A protein surface made largely of helices, with methionine and alanine set among charged and polar side chains, poses a mixed chemical problem. A partner must cover the nonpolar groups closely while leaving their polar neighbours either water or something else to pair with. Here that surface belongs to a transcriptional regulator from Chitiniphilus, possibly a single domain of it, and the partner is a helical minibinder of 75 residues. All structures and binding outcomes described here are computer predictions, and none has been measured.

Target sequence: MRYEMLNHMPELFRALGNIQHGKGQPADAESHMHYCMLQANGLAQRSGGGFILTERGEHLISRREADQARH

Starting binder sequence: MTAEELAEEFERVFDRLSRIKPSSERAQRLMAAPGLTYLLAFDEALERGDLEAAEEKVREFRELVEFLEKAYNRR

Modelled complex:
């Protein structure tokens, strides 16, 4: 997986999951910063004043969930 | 804008980020990650010749730095 940053910052993986589950409105400055970092990597994008996942973001979280289910 | 003009603007935004003085050591450490993240994304766009994507990354980075300035400059 090219997204090594997620392995070093579990907060970004949690941010992906939060956006996937409808928490795309950042609650504080730290969440806002994490969501912007996902946007910079093409995993999230702005929509309606919050964030939603891109197709790449959805694919990445689905692949990780499949890997975890096998382990 | 040209690749050189975009790179100069990116450097100016990066300099603005480096001058923000967060209220905690934890916030200071966290602010290093977005600068590196946007630098990598910007450089990647330039490497593939996608000036529209590179300009978009400069704009996104500028918006984030402006947000952080308001959050951490005692406003």
């Amino acid at each position: 997986m090219r997204y090594e940053m997620l392995n070093h910052m579990p907060e970004l993986f949690r941010a992906l999951g939060n956006i996937q589950h409808g928490k795309g409105q950042p609650a504080d400055a730290e969440s806002h910063m994490h969501y912007c970092m996902l946007q910079a990597n093409g995993l999230a994008q702005r929509s309606g004043g919050g964030f939603i996942l891109t197709e790449r973001g959805e694919h990445l979280i689905s692949r990780r969930e499949a890997d975890q289910a096998r382990h | 804008m040209t690749a050189e003009e975009l790179a100069e603007e990116f450097e100016r935004v990066f300099d603005r980020l480096s001058r923000i003085k967060p209220s905690s050591e934890r916030a200071q450490r966290l602010m290093a990650a977005p600068g590196l993240t946007y630098l990598l994304a910007f450089d990647e766009a330039l490497e593939r010749g996608d000036l529209e994507a590179a300009e978009e990354k400069v704009r996104e980075f500028r918006e984030l730095v402006e947000f952080l300035e308001k959050a951490y400059n005692r406003r």

The binder initially presents its second and third helices to the target, mainly along the stretch from Ala29 to Ala40. Each trial alters the baseline, meaning the best design so far, and is compared with it.

Trial 1, K57F, is predicted to impair binding. Lys57, on the binder's third helix, donates a hydrogen bond to the backbone of target Gln39 and rests against target Ala40. With phenylalanine, the binder cannot be placed reliably. A rigid ring is plausibly a poor replacement for a flexible chain with a polar tip.

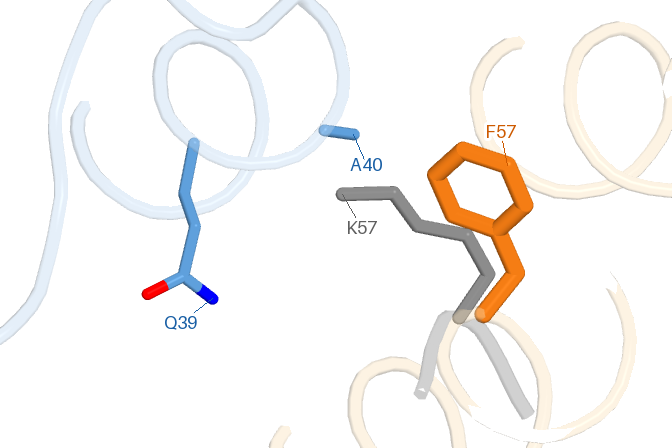
The K57F substitution, with the old side chain in gray, the new one in orange, and target Gln39 and Ala40 in blue. These views use one predicted model apiece and draw its polar contacts as dashes; some don't hold up in repeat predictions, and the text doesn't count them.

In trial 2, Y38R, predicted binding is weaker. Tyr38, on the binder's second helix, lies against target Ala40 and hydrogen-bonds to the backbone of target Cys36. The arginine variant yields no dependable arrangement. Although arginine can also donate hydrogen bonds, its charge probably suits these small nonpolar residues less well than a ring does.

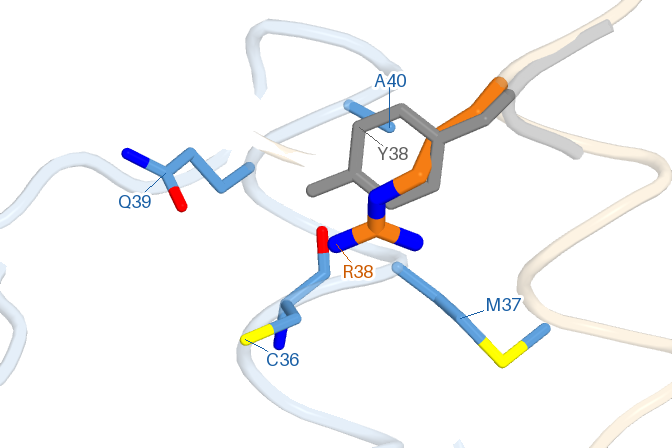
Y38R laid onto the earlier design's pose, beside target Cys36, Met37, Gln39 and Ala40.

Trial 3 combines L40N with F67Y and comes out ahead in the prediction. Binder position 40, on the second helix, makes no lasting target contact as either residue. On the third helix, Tyr67 covers target Ala29 and His32 as phenylalanine does, while binder Tyr38 gains a contact with target Cys36. Neither substitution can be credited alone, and both enter the baseline.

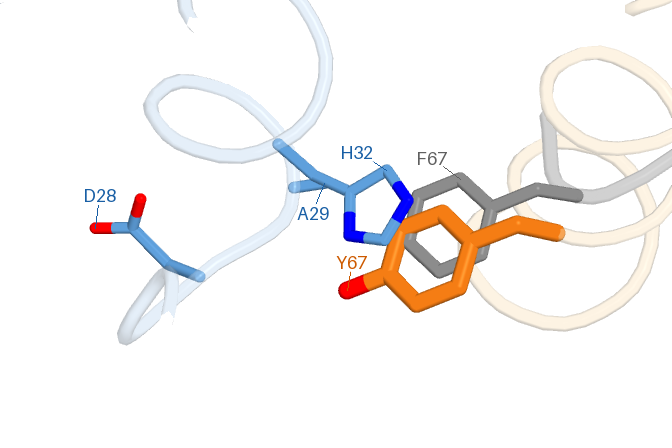
F67Y with target Asp28, Ala29 and His32.

Trial 4 pairs Y38W with E60T and is predicted to impair binding severely. In the baseline, binder Tyr38 meets target Cys36 and Ala40, and Glu60 on the binder's third helix touches target Gln39. The variant has no trustworthy placement. The larger ring, the shorter branched threonine, or both could be responsible.

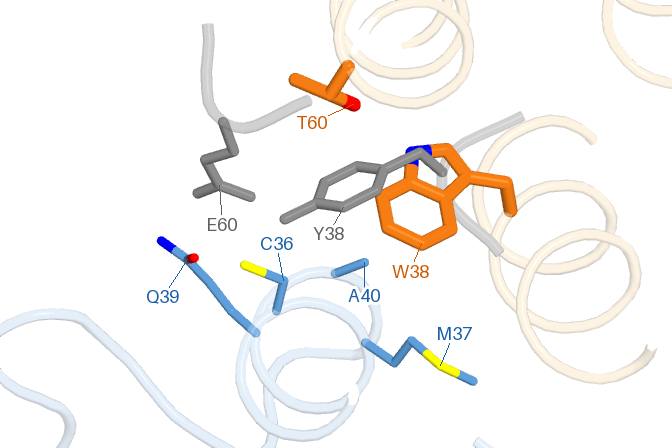
Y38W and E60T near target Cys36, Met37, Gln39 and Ala40.

With E60Q in trial 5, predicted binding is essentially unchanged. Glutamine, similar in shape to glutamate, preserves the contact with target Gln39, and binder Lys57 gains a hydrogen bond to the backbone of target Ala40. The negative charge therefore seems dispensable, though the baseline keeps Glu60.

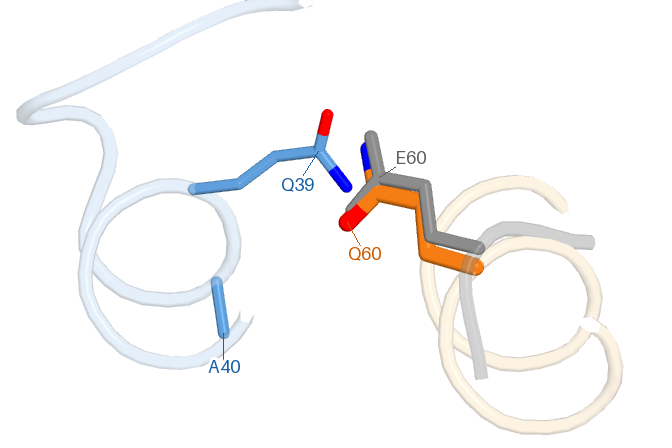
E60Q beside target Gln39 and Ala40.

Trial 6, Y38F, is predicted to improve binding. Removing the hydroxyl ends the hydrogen bond to the backbone of target Cys36, but the ring still lies against that residue and target Ala40. Binder Lys57 gains a bond to the Ala40 backbone, as it does without benefit in trial 5. The hydroxyl's bond may simply fail to repay the cost of taking a polar group out of water. Phe38 joins the baseline.

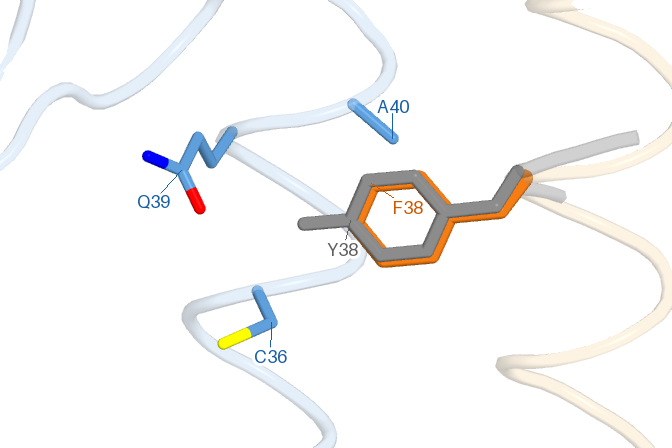
Y38F with target Cys36, Gln39 and Ala40.

In trial 7, L64I, predicted binding is far weaker. Leu64, on the binder's third helix, sits against target Met33 and Cys36, whereas the isoleucine variant finds no convincing fit. The two residues are isomers, which points to shape: branching nearer the backbone may spoil the packing or strain the helix.

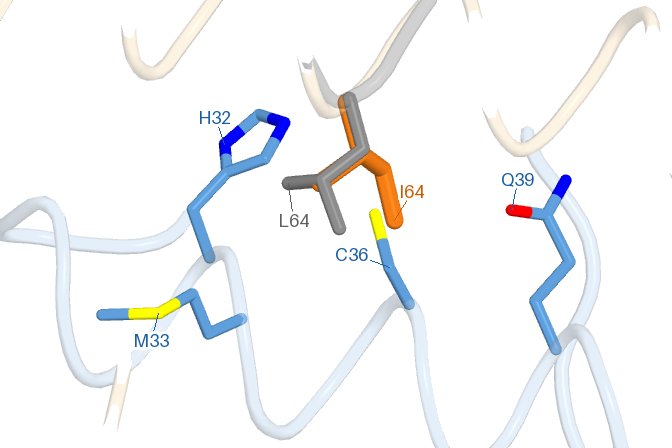
L64I laid onto the earlier design's pose, with target His32, Met33, Cys36 and Gln39.

Trial 8, E60L, comes out behind in the prediction. Leucine still touches target Gln39, but binder Met31, Ala33 and Phe38 lose their respective contacts with target Met33, Met37 and Cys36. A branched nonpolar group at this polar spot appears to disturb how the neighbouring helix sits.

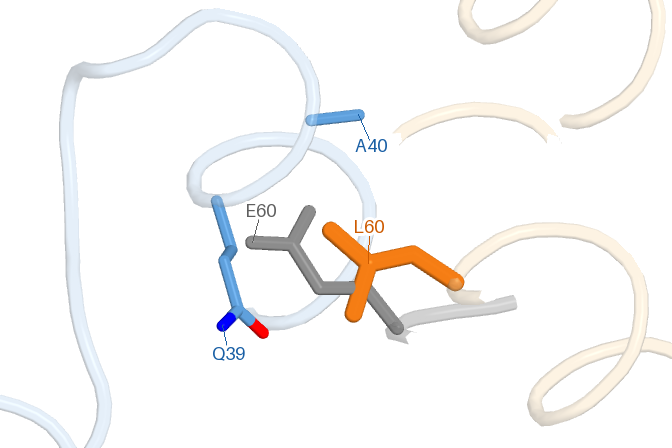
E60L next to target Gln39 and Ala40.

The Y72F substitution of trial 9 is predicted to impair binding. In the baseline, Tyr72 near the end of the binder's third helix reaches target Ala29. Phenylalanine does not hold that contact. Binder Met31 also parts from target Met33, and binder Lys57 loses its bond to the backbone of target Ala40. The same hydroxyl removal thus has opposite predicted effects at binder positions 38 and 72.

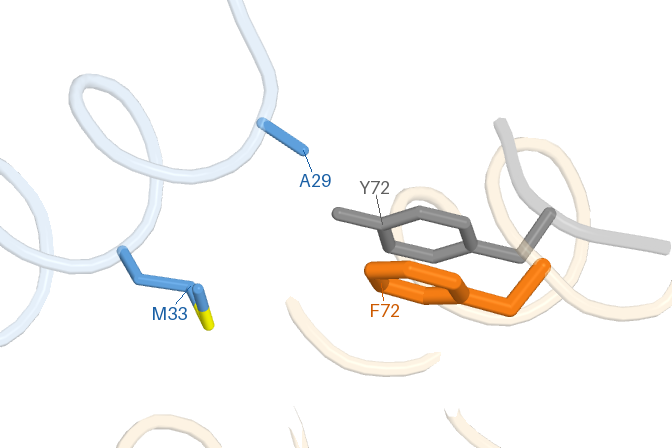
Y72F with target Ala29 and Met33.

Trial 10, E60R, comes out far behind in the prediction. Binder Glu60 lies alongside target Gln39, but with arginine the complex cannot be modelled with confidence. Since neutral glutamine is tolerated, the added length or positive charge is a likelier cause than the loss of the acid.

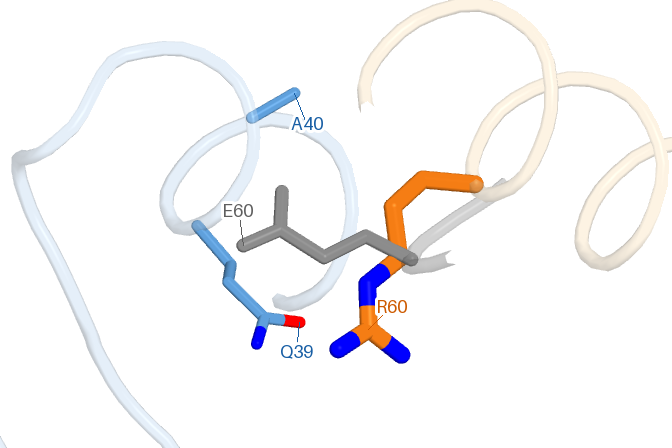
E60R near target Gln39 and Ala40.

For Y72V, in trial 11, predicted binding is weaker. Valine fails to maintain tyrosine's contact with target Ala29, and binder Met31 again separates from target Met33. Taken with the phenylalanine result, this suggests that the position needs tyrosine's full reach or its polar tip.

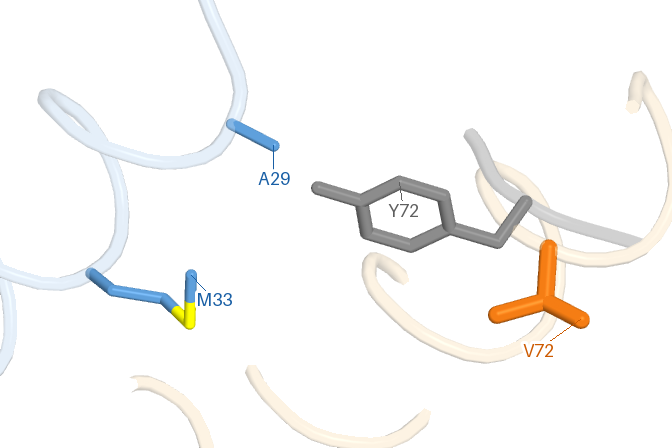
Y72V beside target Ala29 and Met33.

Trial 12, R26F, is predicted to impair binding greatly. Arg26, on the binder's second helix, forms a salt bridge with target Glu30. Phenylalanine offers that carboxylate no countercharge, which probably explains why the variant has no well-defined placement.

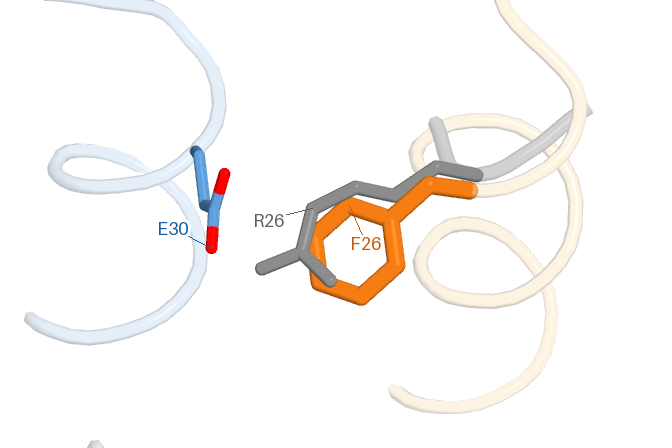
R26F laid onto the earlier design's pose, with target Glu30.

With Y67L in trial 13, predicted binding is much weaker. Binder Tyr67 spans target Ala29 and His32, while the leucine variant gives no reliable bound structure. Both phenylalanine and tyrosine make these contacts, so a broad, flat ring seems to supply something that nonpolar character alone does not.

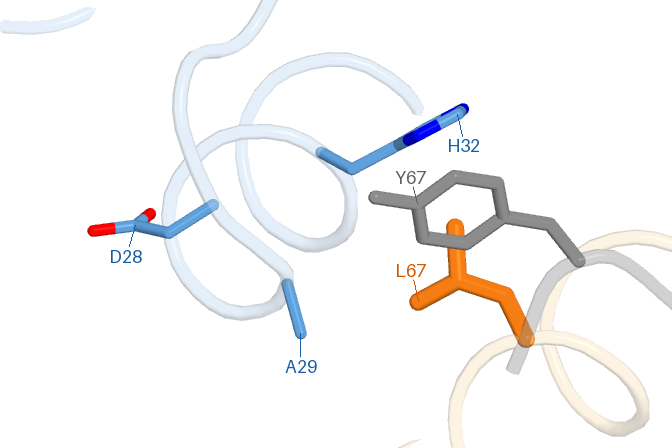
Y67L near target Asp28, Ala29 and His32.

In trial 14, P34A, predicted binding is much stronger. Pro34, on the binder's second helix, touches target Met33 and Met37, and alanine keeps only the latter contact. Binder Ala33 also leaves target Met37, but binder Arg26 now nestles against target Glu30 and binder Leu30 reaches target His34. Proline lacks the amide hydrogen used in helical hydrogen bonding, so alanine may let this helix settle more favorably against the target. Ala34 is carried into the baseline.

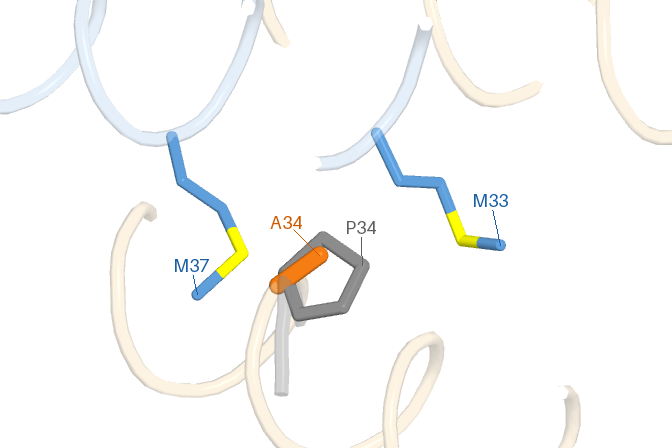
P34A with target Met33 and Met37.

Trial 15 combines R26K with E60Q and comes out about level in the prediction. Lysine retains the salt bridge to target Glu30 without arginine's additional packing, and glutamine stays against target Gln39. Binder Lys57 loses touch with target Ala40. Positive charge appears to be the main requirement at binder position 26. Neither substitution is retained.

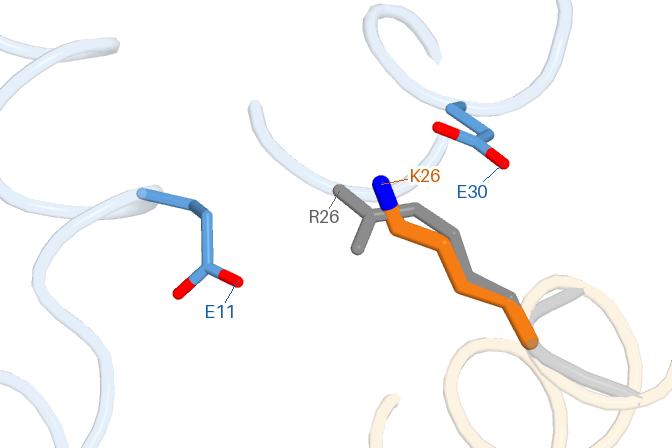
R26K with target Glu11 and Glu30.

Trial 16, K57Y, is predicted to impair binding. In this baseline, binder Lys57 simply leans on target Ala40, and tyrosine does the same, so the contacts do not explain the difference. Lysine stays, having outperformed both aromatic replacements.

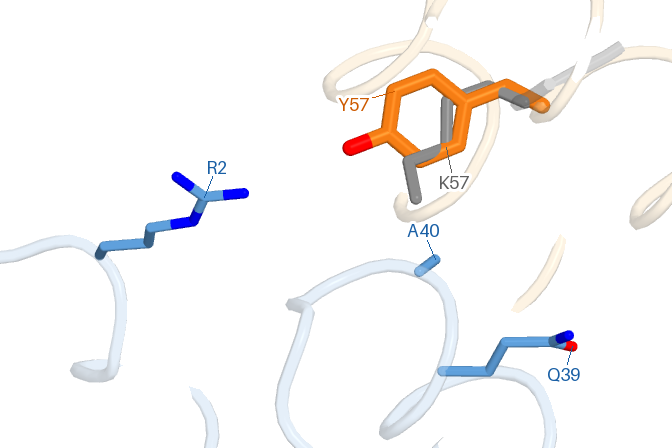
K57Y near target Arg2, Gln39 and Ala40.

The best design overall is the one from trial 14. It carries P34A, Y38F, L40N and F67Y, and its predicted binding is far stronger than that of the starting binder, with a confidently modelled interface.

Final binder sequence: MTAEELAEEFERVFDRLSRIKPSSERAQRLMAAAGLTFLNAFDEALERGDLEAAEEKVREFRELVEYLEKAYNRR

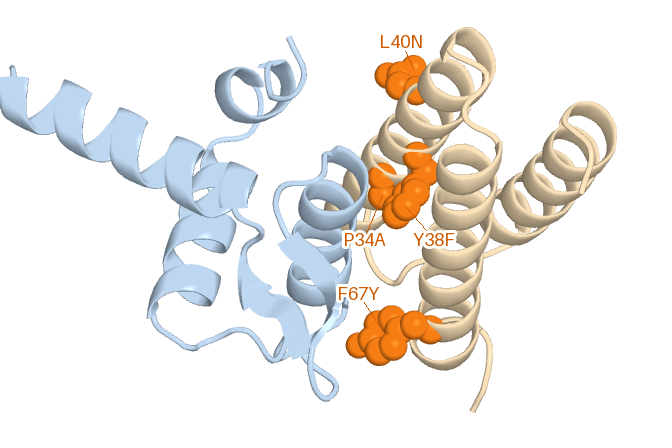
The whole final complex, with the target in pale blue, the binder in pale orange, and side chains that differ from the start as orange spheres.

The predictions favor a binder that fits closely over target Met33, Cys36, Met37 and Ala40. Binder Leu64, Phe38 and Ala34 supply that fit, accompanied by Leu30, Met31, Thr37 and Leu68, whose contributions are untested. Around this nonpolar centre, the favored binder has a positive charge at position 26 for target Glu30, an aromatic ring at 67 for target Ala29 and His32, and tyrosine at 72 for target Ala29. It also has lysine at 57 beside target Ala40, and glutamate or glutamine at 60 beside target Gln39. A salt bridge from binder Glu63 to target Arg46 and a possible repulsion between binder Arg48 and target Arg2 appear in the final model but remain unprobed.

On the binder, the predictions argue against proline at 34, arginine at 38, isoleucine at 64, leucine at 67, and leucine or arginine at 60. They likewise disfavor phenylalanine at 26, aromatic rings at 57 and a trimmed side chain at 72. What they reward is matched shape in the nonpolar centre, with the surrounding polar and charged groups preserved.